# Reshaping a helical minibinder against a MIP18 family-like protein

The starting design is an 81-residue minibinder that lays its second and third helices against a MIP18 family-like domain-containing protein from Sphingobacteriaceae. Every structure and binding effect described here is computed rather than measured.

Target sequence: MENFDITDHLSFMKAEILETLRLVMDPELHVNIIDLGLVYGVKIDEPEKQINIEMTLSSSYCPMGESILSAVKNCIEGHYAGFTANVELVWEPVWSYHNITEEGKKLLGI

Starting design: SIPALERELEELLREAEPFEDDPNVKRLTDYIRELARSWRRFYKPRADRGDAQAANMYTMRLRLYIRWMRQLLPHLRRRAQ

Predicted complex (target, then binder):
């Protein structure tokens, strides 16, 4: 667990958002984007009602990339009423199989 | 099991009640109660009909909330000393 402020509801909300993002699957790998290590950051702007997701894709040549980003936006906006999700696609740091969680490795069979 | 996890979360939330004079604590614990009710309403009927994915999703939420509460309570007790 990251160093969250345990008494701060925003820290709790960030942890809850990361768990919710396990609903979003990479359609080629059939593993959720959290266990693939594709999500680099979550920031909540509560006054402006914005949730900012920083994430990458497993390859810059991913034909399903736009679909994954849309699924993230829809997932967040569907679960956190009143919030707008902004999904930022980044290519640094470069994603590699080292980003995959232990659970992701089990799901992939590696 | 889901009923056991629900009872555990309810007990932990009840143990937090003495600290809810602090509005920041009450905001957090009320938010956890609200989310737990929402996920129960959405996933539990599907889990009861044998939907294993729904059961897993609800279980994962309950375990997150329990883990958070188990870290929160010792912190609050230390503050009160």
């Amino acid at each position: 667990m990251e160093n969250f402020d345990i008494t701060d509801h925003l820290s709790f909300m960030k942890a809850e958002i990361l768990e919710t993002l396990r609903l979003v699957m990479d359609p080629e790998l059939h593993v959720n984007i959290i266990d693939l290590g594709l999500v680099y950051g979550v920031k909540i702007d509560e006054p402006e009602k914005q949730i900012n997701i920083e994430m990458t894709l497993s390859s810059s040549y991913c034909p399903m990339g736009e679909s994954i980003l849309s699924a993230v936006k829809n997932c967040i906006e569907g679960h956190y009423a009143g919030f707008t999700a902004n999904v930022e696609l980044v290519w640094e740091p470069v994603w590699s199989y080292h980003n995959i969680t232990e659970e992701g490795k089990k799901l992939l069979g590696i | 099991s889901i009923p056991a996890l629900e009872r555990e979360l309810e007990e932990l939330l009840r143990e937090a009640e003495p600290f809810e004079d602090d509005p920041n604590v009450k905001r957090l614990t009320d938010y956890i109660r609200e989310l737990a009710r929402s996920w129960r309403r959405f996933y539990k009927p599907r889990a009861d009909r044998g939907d294993a994915q729904a059961a897993n999703m609800y279980t994962m939420r309950l375990r997150l909330y329990i883990r958070w509460m188990r870290q929160l309570l010792p912190h609050l007790r230390r503050r009160a000393q």

The binder's Leu28, Tyr31, Ile32, Leu35, Tyr65 and Trp68 gather around Phe12 on a target helix. The end of helix 3 covers the target loop containing Ile6 and Thr7. On the more polar side of the site, binder Met60 and Arg61 face the target's Glu16, Glu19 and Thr20, while binder Trp39 reaches target His79.

Each round is compared with the reference, the best design so far, which is initially the starting design.

## Round 1: R27Y, M60Y and R61Y

Together, R27Y, M60Y and R61Y rank far worse and are set aside. In the reference, binder Arg27 touches target His9, Met60 touches target Glu19, and Arg61 makes a salt bridge with target Glu16 and a hydrogen bond to Thr20. The tyrosines remove charge and add rings, but the variant cannot be placed reliably, and no single change can be blamed.

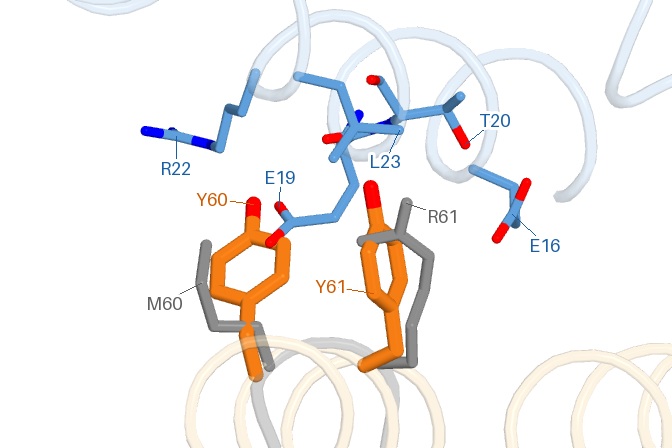
R61Y and M60Y are overlaid on the reference pose near target Glu16, Glu19 and Thr20, with old side chains gray, new ones orange and target residues blue. These views use one predicted model apiece and draw its polar contacts as dashes; the text follows the consensus of the predictions, so the two can differ.

## Round 2: W39E

W39E is predicted to bind much more weakly, so the reference stands. The helix 2 tryptophan rests against target His79, whereas the glutamate variant has no dependable pose. Placing a negative charge near the target's acidic Glu16 is one plausible cause.

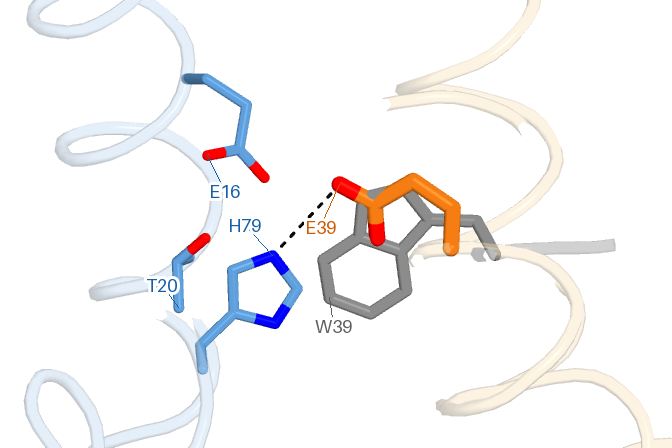
W39E is shown with target Glu16, Thr20 and His79.

## Round 3: L35F

L35F scores far below the reference and is dropped. Binder Leu35, on helix 2, lies against target Phe12 and Glu16. A larger, stiffer side chain may be hard to fit among its present neighbours, although the modelled complex is too uncertain to show this.

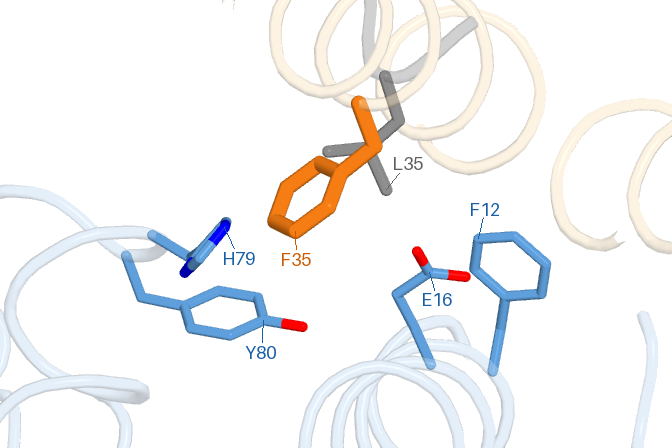
L35F appears beside target Phe12, Glu16, His79 and Tyr80.

## Round 4: L72F

With L72F, the design ranks far worse, and leucine stays. Leu72 on binder helix 3 covers target Ile6 and Thr7. Phenylalanine is also hydrophobic, which suggests a problem of size or shape, but its contacts cannot be assigned with confidence.

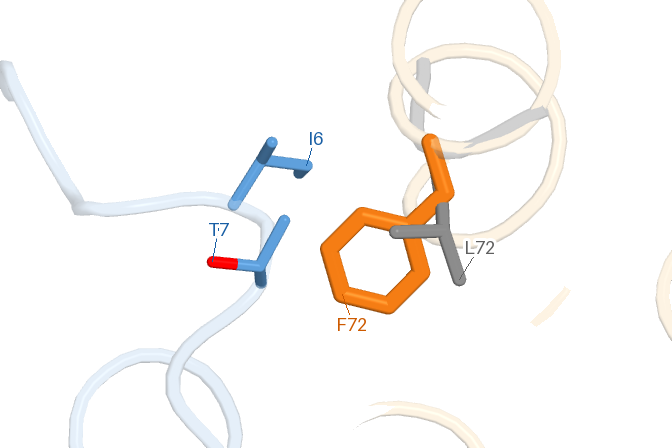
L72F is overlaid on the reference pose beside target Ile6 and Thr7.

## Round 5: Y65A

Y65A is predicted to bind much more tightly and becomes the reference. The helix 3 tyrosine touches target Phe12 and hydrogen-bonds to Glu16, while alanine keeps only the Phe12 contact. Binder Leu64 now reaches Phe12 too, though Trp39 leaves target His79 and Arg61 leaves target Glu19. Removing a bulky ring may let the helices settle around Phe12, outweighing the lost hydrogen bond.

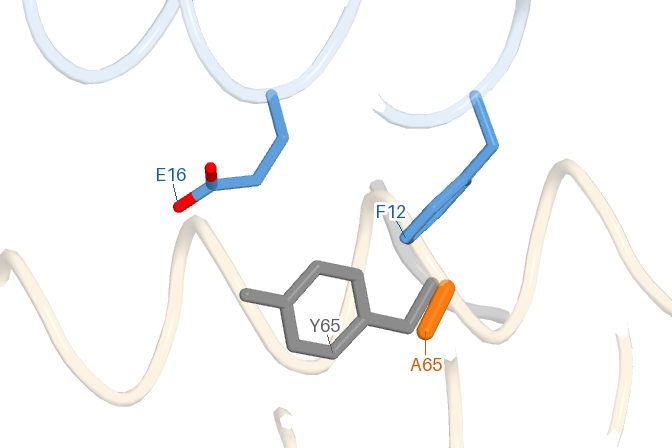
Y65A is shown with target Phe12 and Glu16.

## Round 6: M60R

M60R ranks better and is carried forward. On helix 3, methionine only grazes target Glu19, whereas arginine forms a salt bridge with it and lies against target Arg22. Binder Arg61 also regains contact with Glu19. The new charge pair apparently outweighs any repulsion from Arg22.

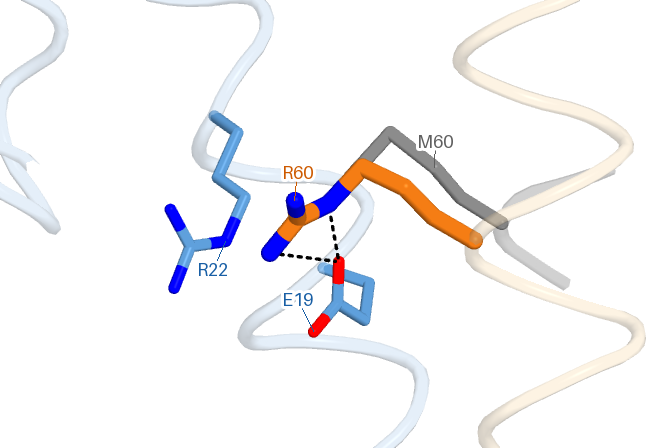
M60R appears with target Glu19 and Arg22.

## Round 7: R60F

R60F scores far below the reference, so arginine remains. Phenylalanine gives up the salt bridge to target Glu19 and the contact with Arg22, and merely brushes the glutamate. This supports the inference that position 60 benefits from complementary charge more than from bulk.

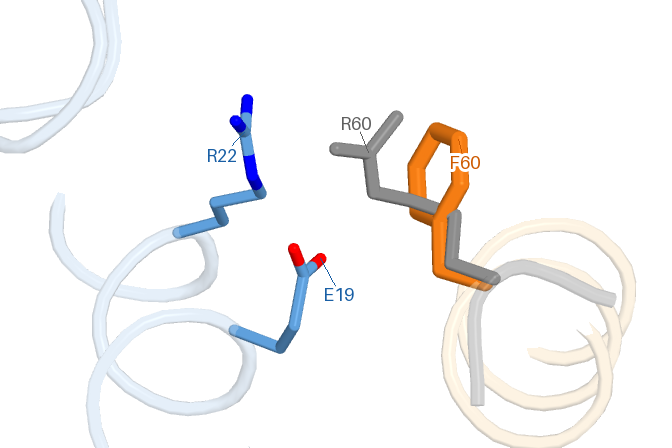
R60F is drawn beside target Glu19 and Arg22.

## Round 8: L35F

L35F, now in a design carrying Y65A and M60R, ranks about level with the reference and is not adopted. Phenylalanine keeps leucine's contacts with target Phe12 and Glu16 and adds Tyr80, but binder Tyr31 loses its hold on Phe12. The same change is costly in round 3, so its effect depends on context, perhaps on room left by binder Tyr65.

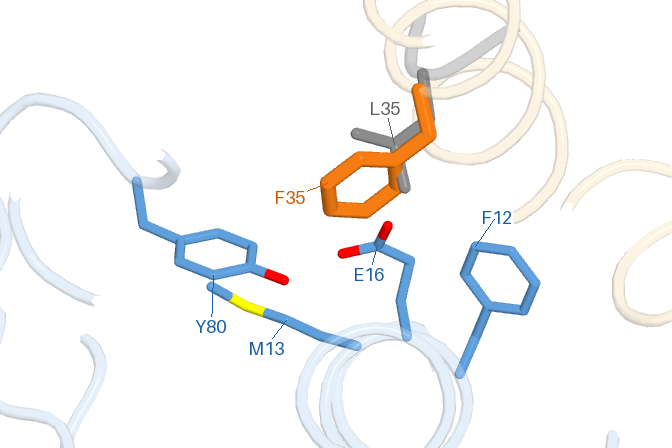
L35F is shown among target Phe12, Met13, Glu16 and Tyr80.

## Round 9: N24S, Y31N and R61F

The combination of N24S, Y31N and R61F is predicted to bind much more weakly and is discarded. In the reference, binder Asn24 skims target Thr7, Tyr31 covers target His9, Phe12 and Met13, and Arg61 bonds to target Glu16 and Thr20. Lost aromatic packing or lost polar bonds could matter, but no trustworthy pose is available to show what replaces them.

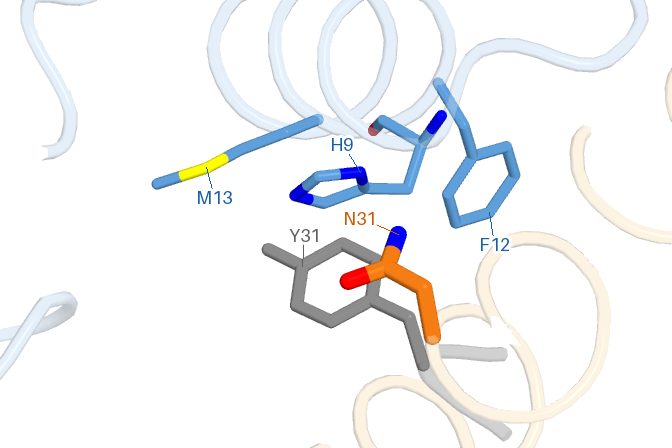
Y31N is overlaid on the reference pose near target His9, Phe12 and Met13.

## Round 10: L28D

L28D ranks far worse and is rejected. Leu28 on binder helix 2 nestles against target Thr7, His9 and Phe12, while aspartate scarcely reaches His9. Nearby contacts also go, including the hydrogen bond from binder Trp68 to the backbone of target Ile6. A short, charged side chain probably fills this space poorly and is costly to shield from water.

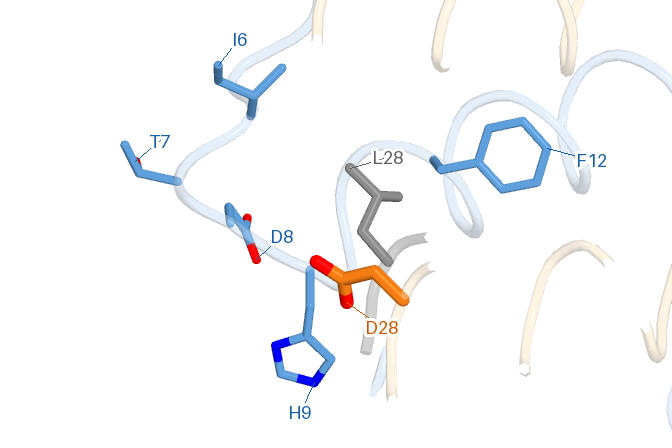
L28D appears with target Thr7, Asp8, His9 and Phe12.

## Round 11: L28T

L28T scores below the reference, which is retained. Threonine hydrogen-bonds to the backbone of target Thr7 and His9 and still touches His9, but lacks leucine's contact with Phe12. The polar bonds seem to repay only part of the lost hydrophobic packing.

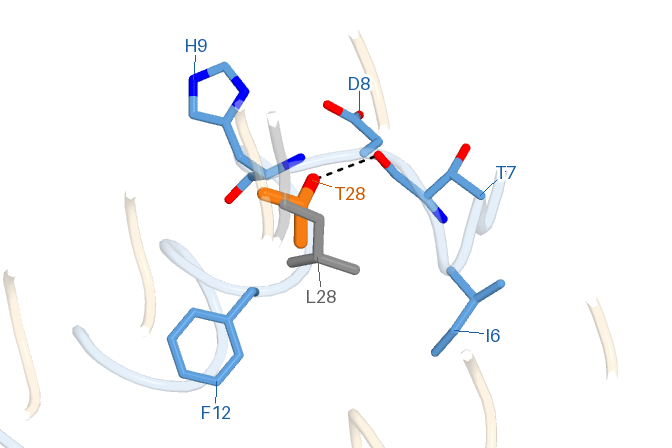
L28T is drawn near target Thr7, His9 and Phe12.

## Round 12: W68I

W68I is predicted to bind much more weakly, so tryptophan stays. From helix 3, its broad ring spans target Phe4, Ile6, Ser11 and Phe12 and donates a hydrogen bond to the Ile6 backbone. Isoleucine reaches only Phe12 and has no side-chain donor, which probably accounts for the drop.

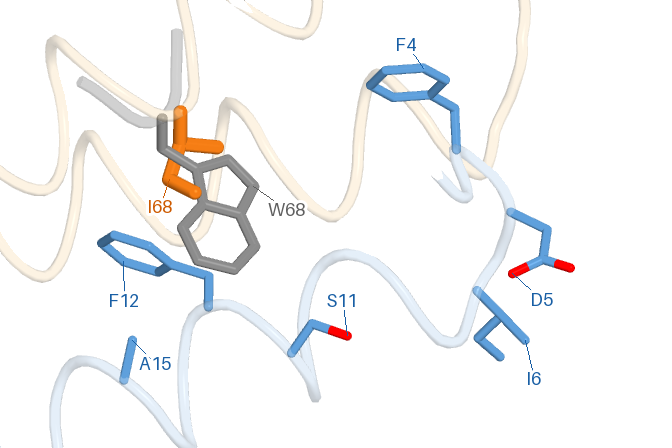
W68I is shown with target Phe4, Ile6, Ser11 and Phe12.

## Round 13: L28M

L28M ranks far worse and is not kept. Methionine preserves leucine's contacts with target Thr7, His9 and Phe12 and even adds Asp8, so the contacts do not explain the result. Leucine's branched shape may simply fit better than a flexible chain.

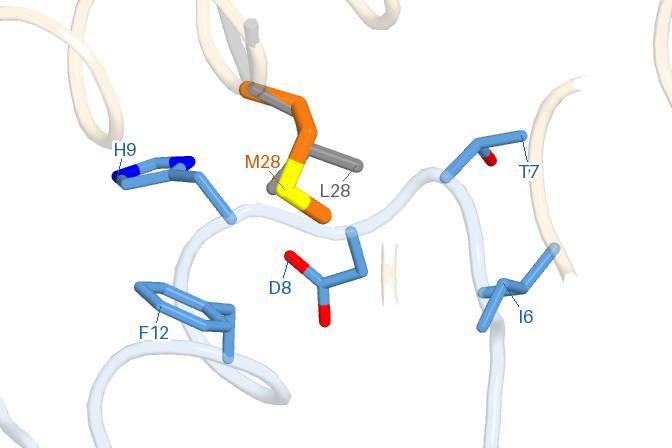
L28M appears beside target Thr7, Asp8, His9 and Phe12.

## Round 14: Y31E

Y31E scores far below the reference and is set aside. The helix 2 tyrosine lies across target His9, Phe12 and Met13, whereas glutamate makes only glancing contact with His9 and Met13. Binder Phe42 gains contact with target His79, apparently too little to offset the missing ring.

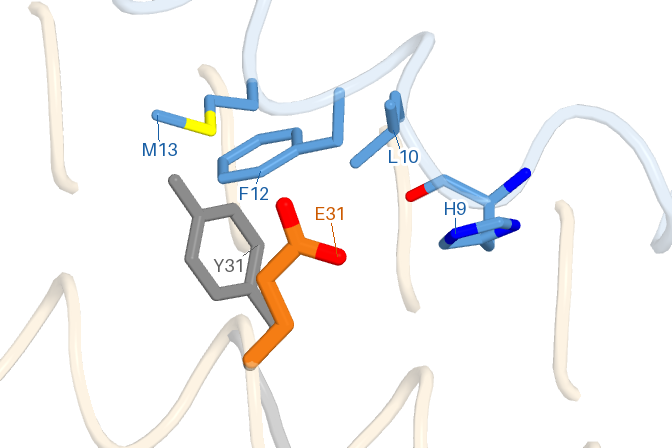
Y31E is drawn with target His9, Phe12 and Met13.

## Round 15: L28T, Y43L and L72M

Combining L28T, Y43L and L72M ranks far worse, leaving the reference unchanged. Binder Thr28 again trades target Phe12 for backbone hydrogen bonds. Binder Leu43 loses tyrosine's faint contacts with target Leu23 and His79, while Met72 still covers target Ile6 and Thr7. L28T alone costs less, suggesting that one or both other changes add to the penalty.

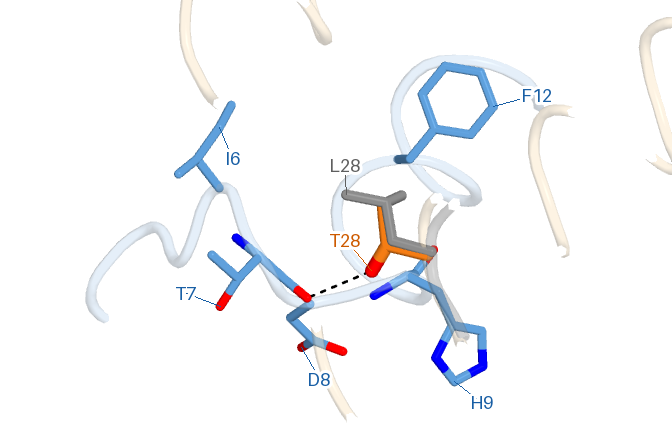
L28T is shown beside target Ile6, Thr7, His9 and Phe12.

## Round 16: A65I, W68Y and Q71M

The variant with A65I, W68Y and Q71M is predicted to bind more weakly and is dropped. On binder helix 3, Ile65 still touches target Phe12, and Tyr68 keeps the hydrogen bond to the target's Ile6 backbone but misses Phe4. Binder Met71 has less contact with Ile6 than glutamine does. Reduced coverage of the loop or renewed bulk at position 65 could be responsible.

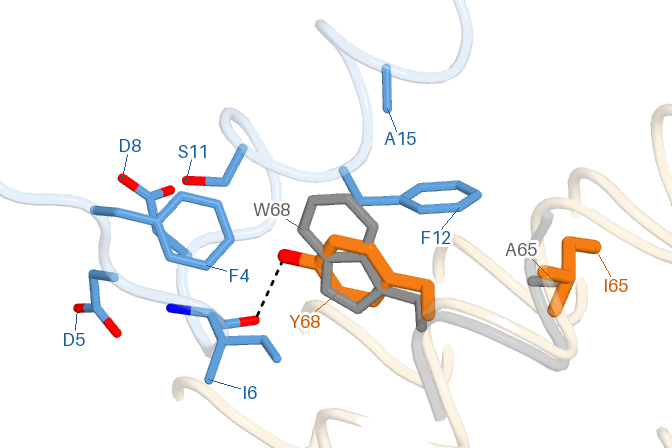
W68Y and A65I appear with target Phe4, Ile6, Ser11 and Phe12.

## Round 17: L35S

L35S scores above the reference and replaces it. Serine only brushes target Phe12 and Glu16, where leucine sits against both. Binder Tyr31 now hydrogen-bonds to Glu16 and Phe42 meets target His79, although binder Arg61 loses its salt bridge. A small polar residue may give the target's glutamate more suitable surroundings and room to change partners.

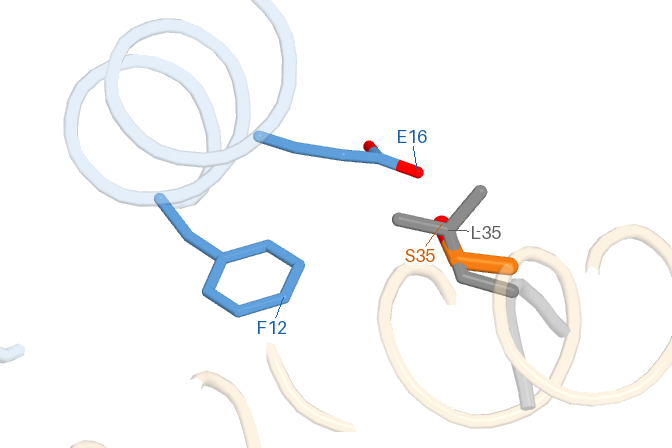
L35S is drawn beside target Phe12 and Glu16.

## Round 18: W39R, N56D and R61L

Together, W39R, N56D and R61L rank better and are all carried forward. Binder Trp39, which by now touches target Phe12 and hydrogen-bonds to Glu16, gives way to an arginine that lies against target His79 and bonds to its backbone. Binder Leu61 gives up arginine's hydrogen bond to target Thr20, and position 56 has no lasting target contact before or after.

Elsewhere on the binder, Ser35 gains a hydrogen bond to target Glu16, Tyr31 packs against that glutamate, and Tyr43 replaces Phe42 against target His79. This rearrangement may underlie the gain, but no change can be credited alone.

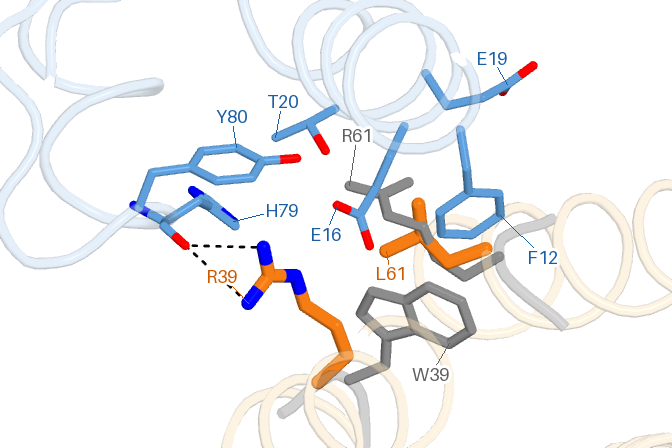
W39R and R61L are shown with target Phe12, Glu16, Thr20 and His79.

## Round 19: Y43S

Y43S scores about the same as the reference, so tyrosine stays. Serine on helix 2 loses the ring's packing and hydrogen bond with target His79. Binder Arg39 shifts its hydrogen bonding from His79 to target Thr20 and Tyr80, and Leu61 settles against target Glu19, which may compensate.

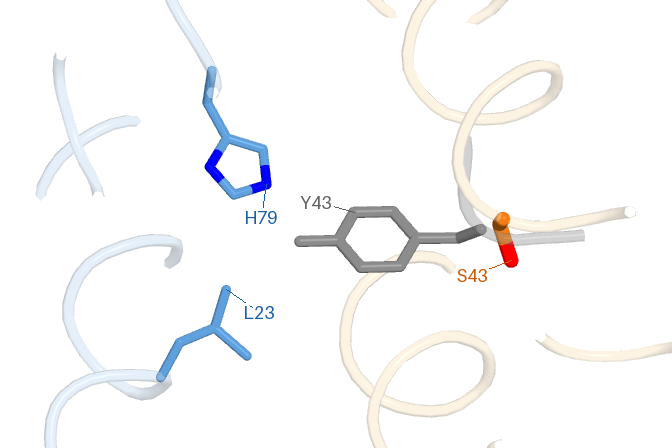
Y43S appears with target Leu23 and His79.

## The resulting design

The best design is the one from round 18, carrying L35S, W39R, N56D, M60R, R61L and Y65A. It ranks far better than the start, and its interface is modelled with confidence.

Final sequence: SIPALERELEELLREAEPFEDDPNVKRLTDYIRESARSRRRFYKPRADRGDAQAADMYTRLLRLAIRWMRQLLPHLRRRAQ

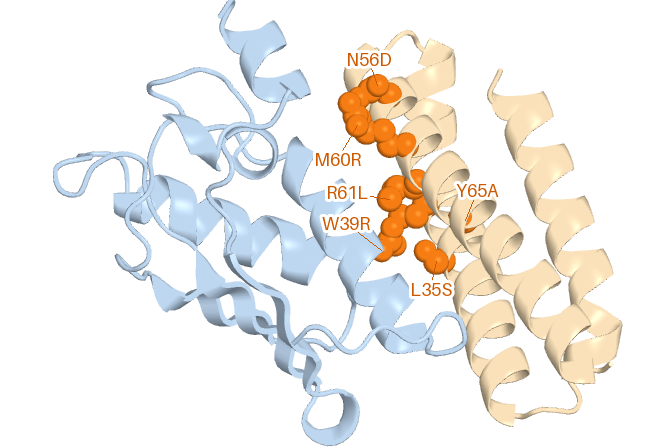
The whole complex shows the target in pale blue and the binder in pale orange, with side chains that differ from the start as orange spheres.

## What this target wants from a binder

The predictions favor close hydrophobic packing around target Phe12 and the Ile6 loop. Binder Leu28, Tyr31 and Trp68 carry this region, with the aromatic residues also hydrogen-bonding to target Glu16 and the Ile6 backbone. Leucine is preferred over phenylalanine at binder position 72. Beside this core, small side chains fare best: alanine at 65 and serine at 35.

At the polar edge, the predictions favor arginine at binder position 60, opposite target Glu19. The binder's Arg39, Asp56 and Leu61 are supported only as a group, while position 43 accepts either tyrosine or serine.

Changes to avoid in the binder include acidic residues at 28, 31 or 39, phenylalanine at 60 and loss of the ring at 68. Even methionine or threonine at 28 is predicted to weaken binding, despite the added contact or hydrogen bonds that each brings.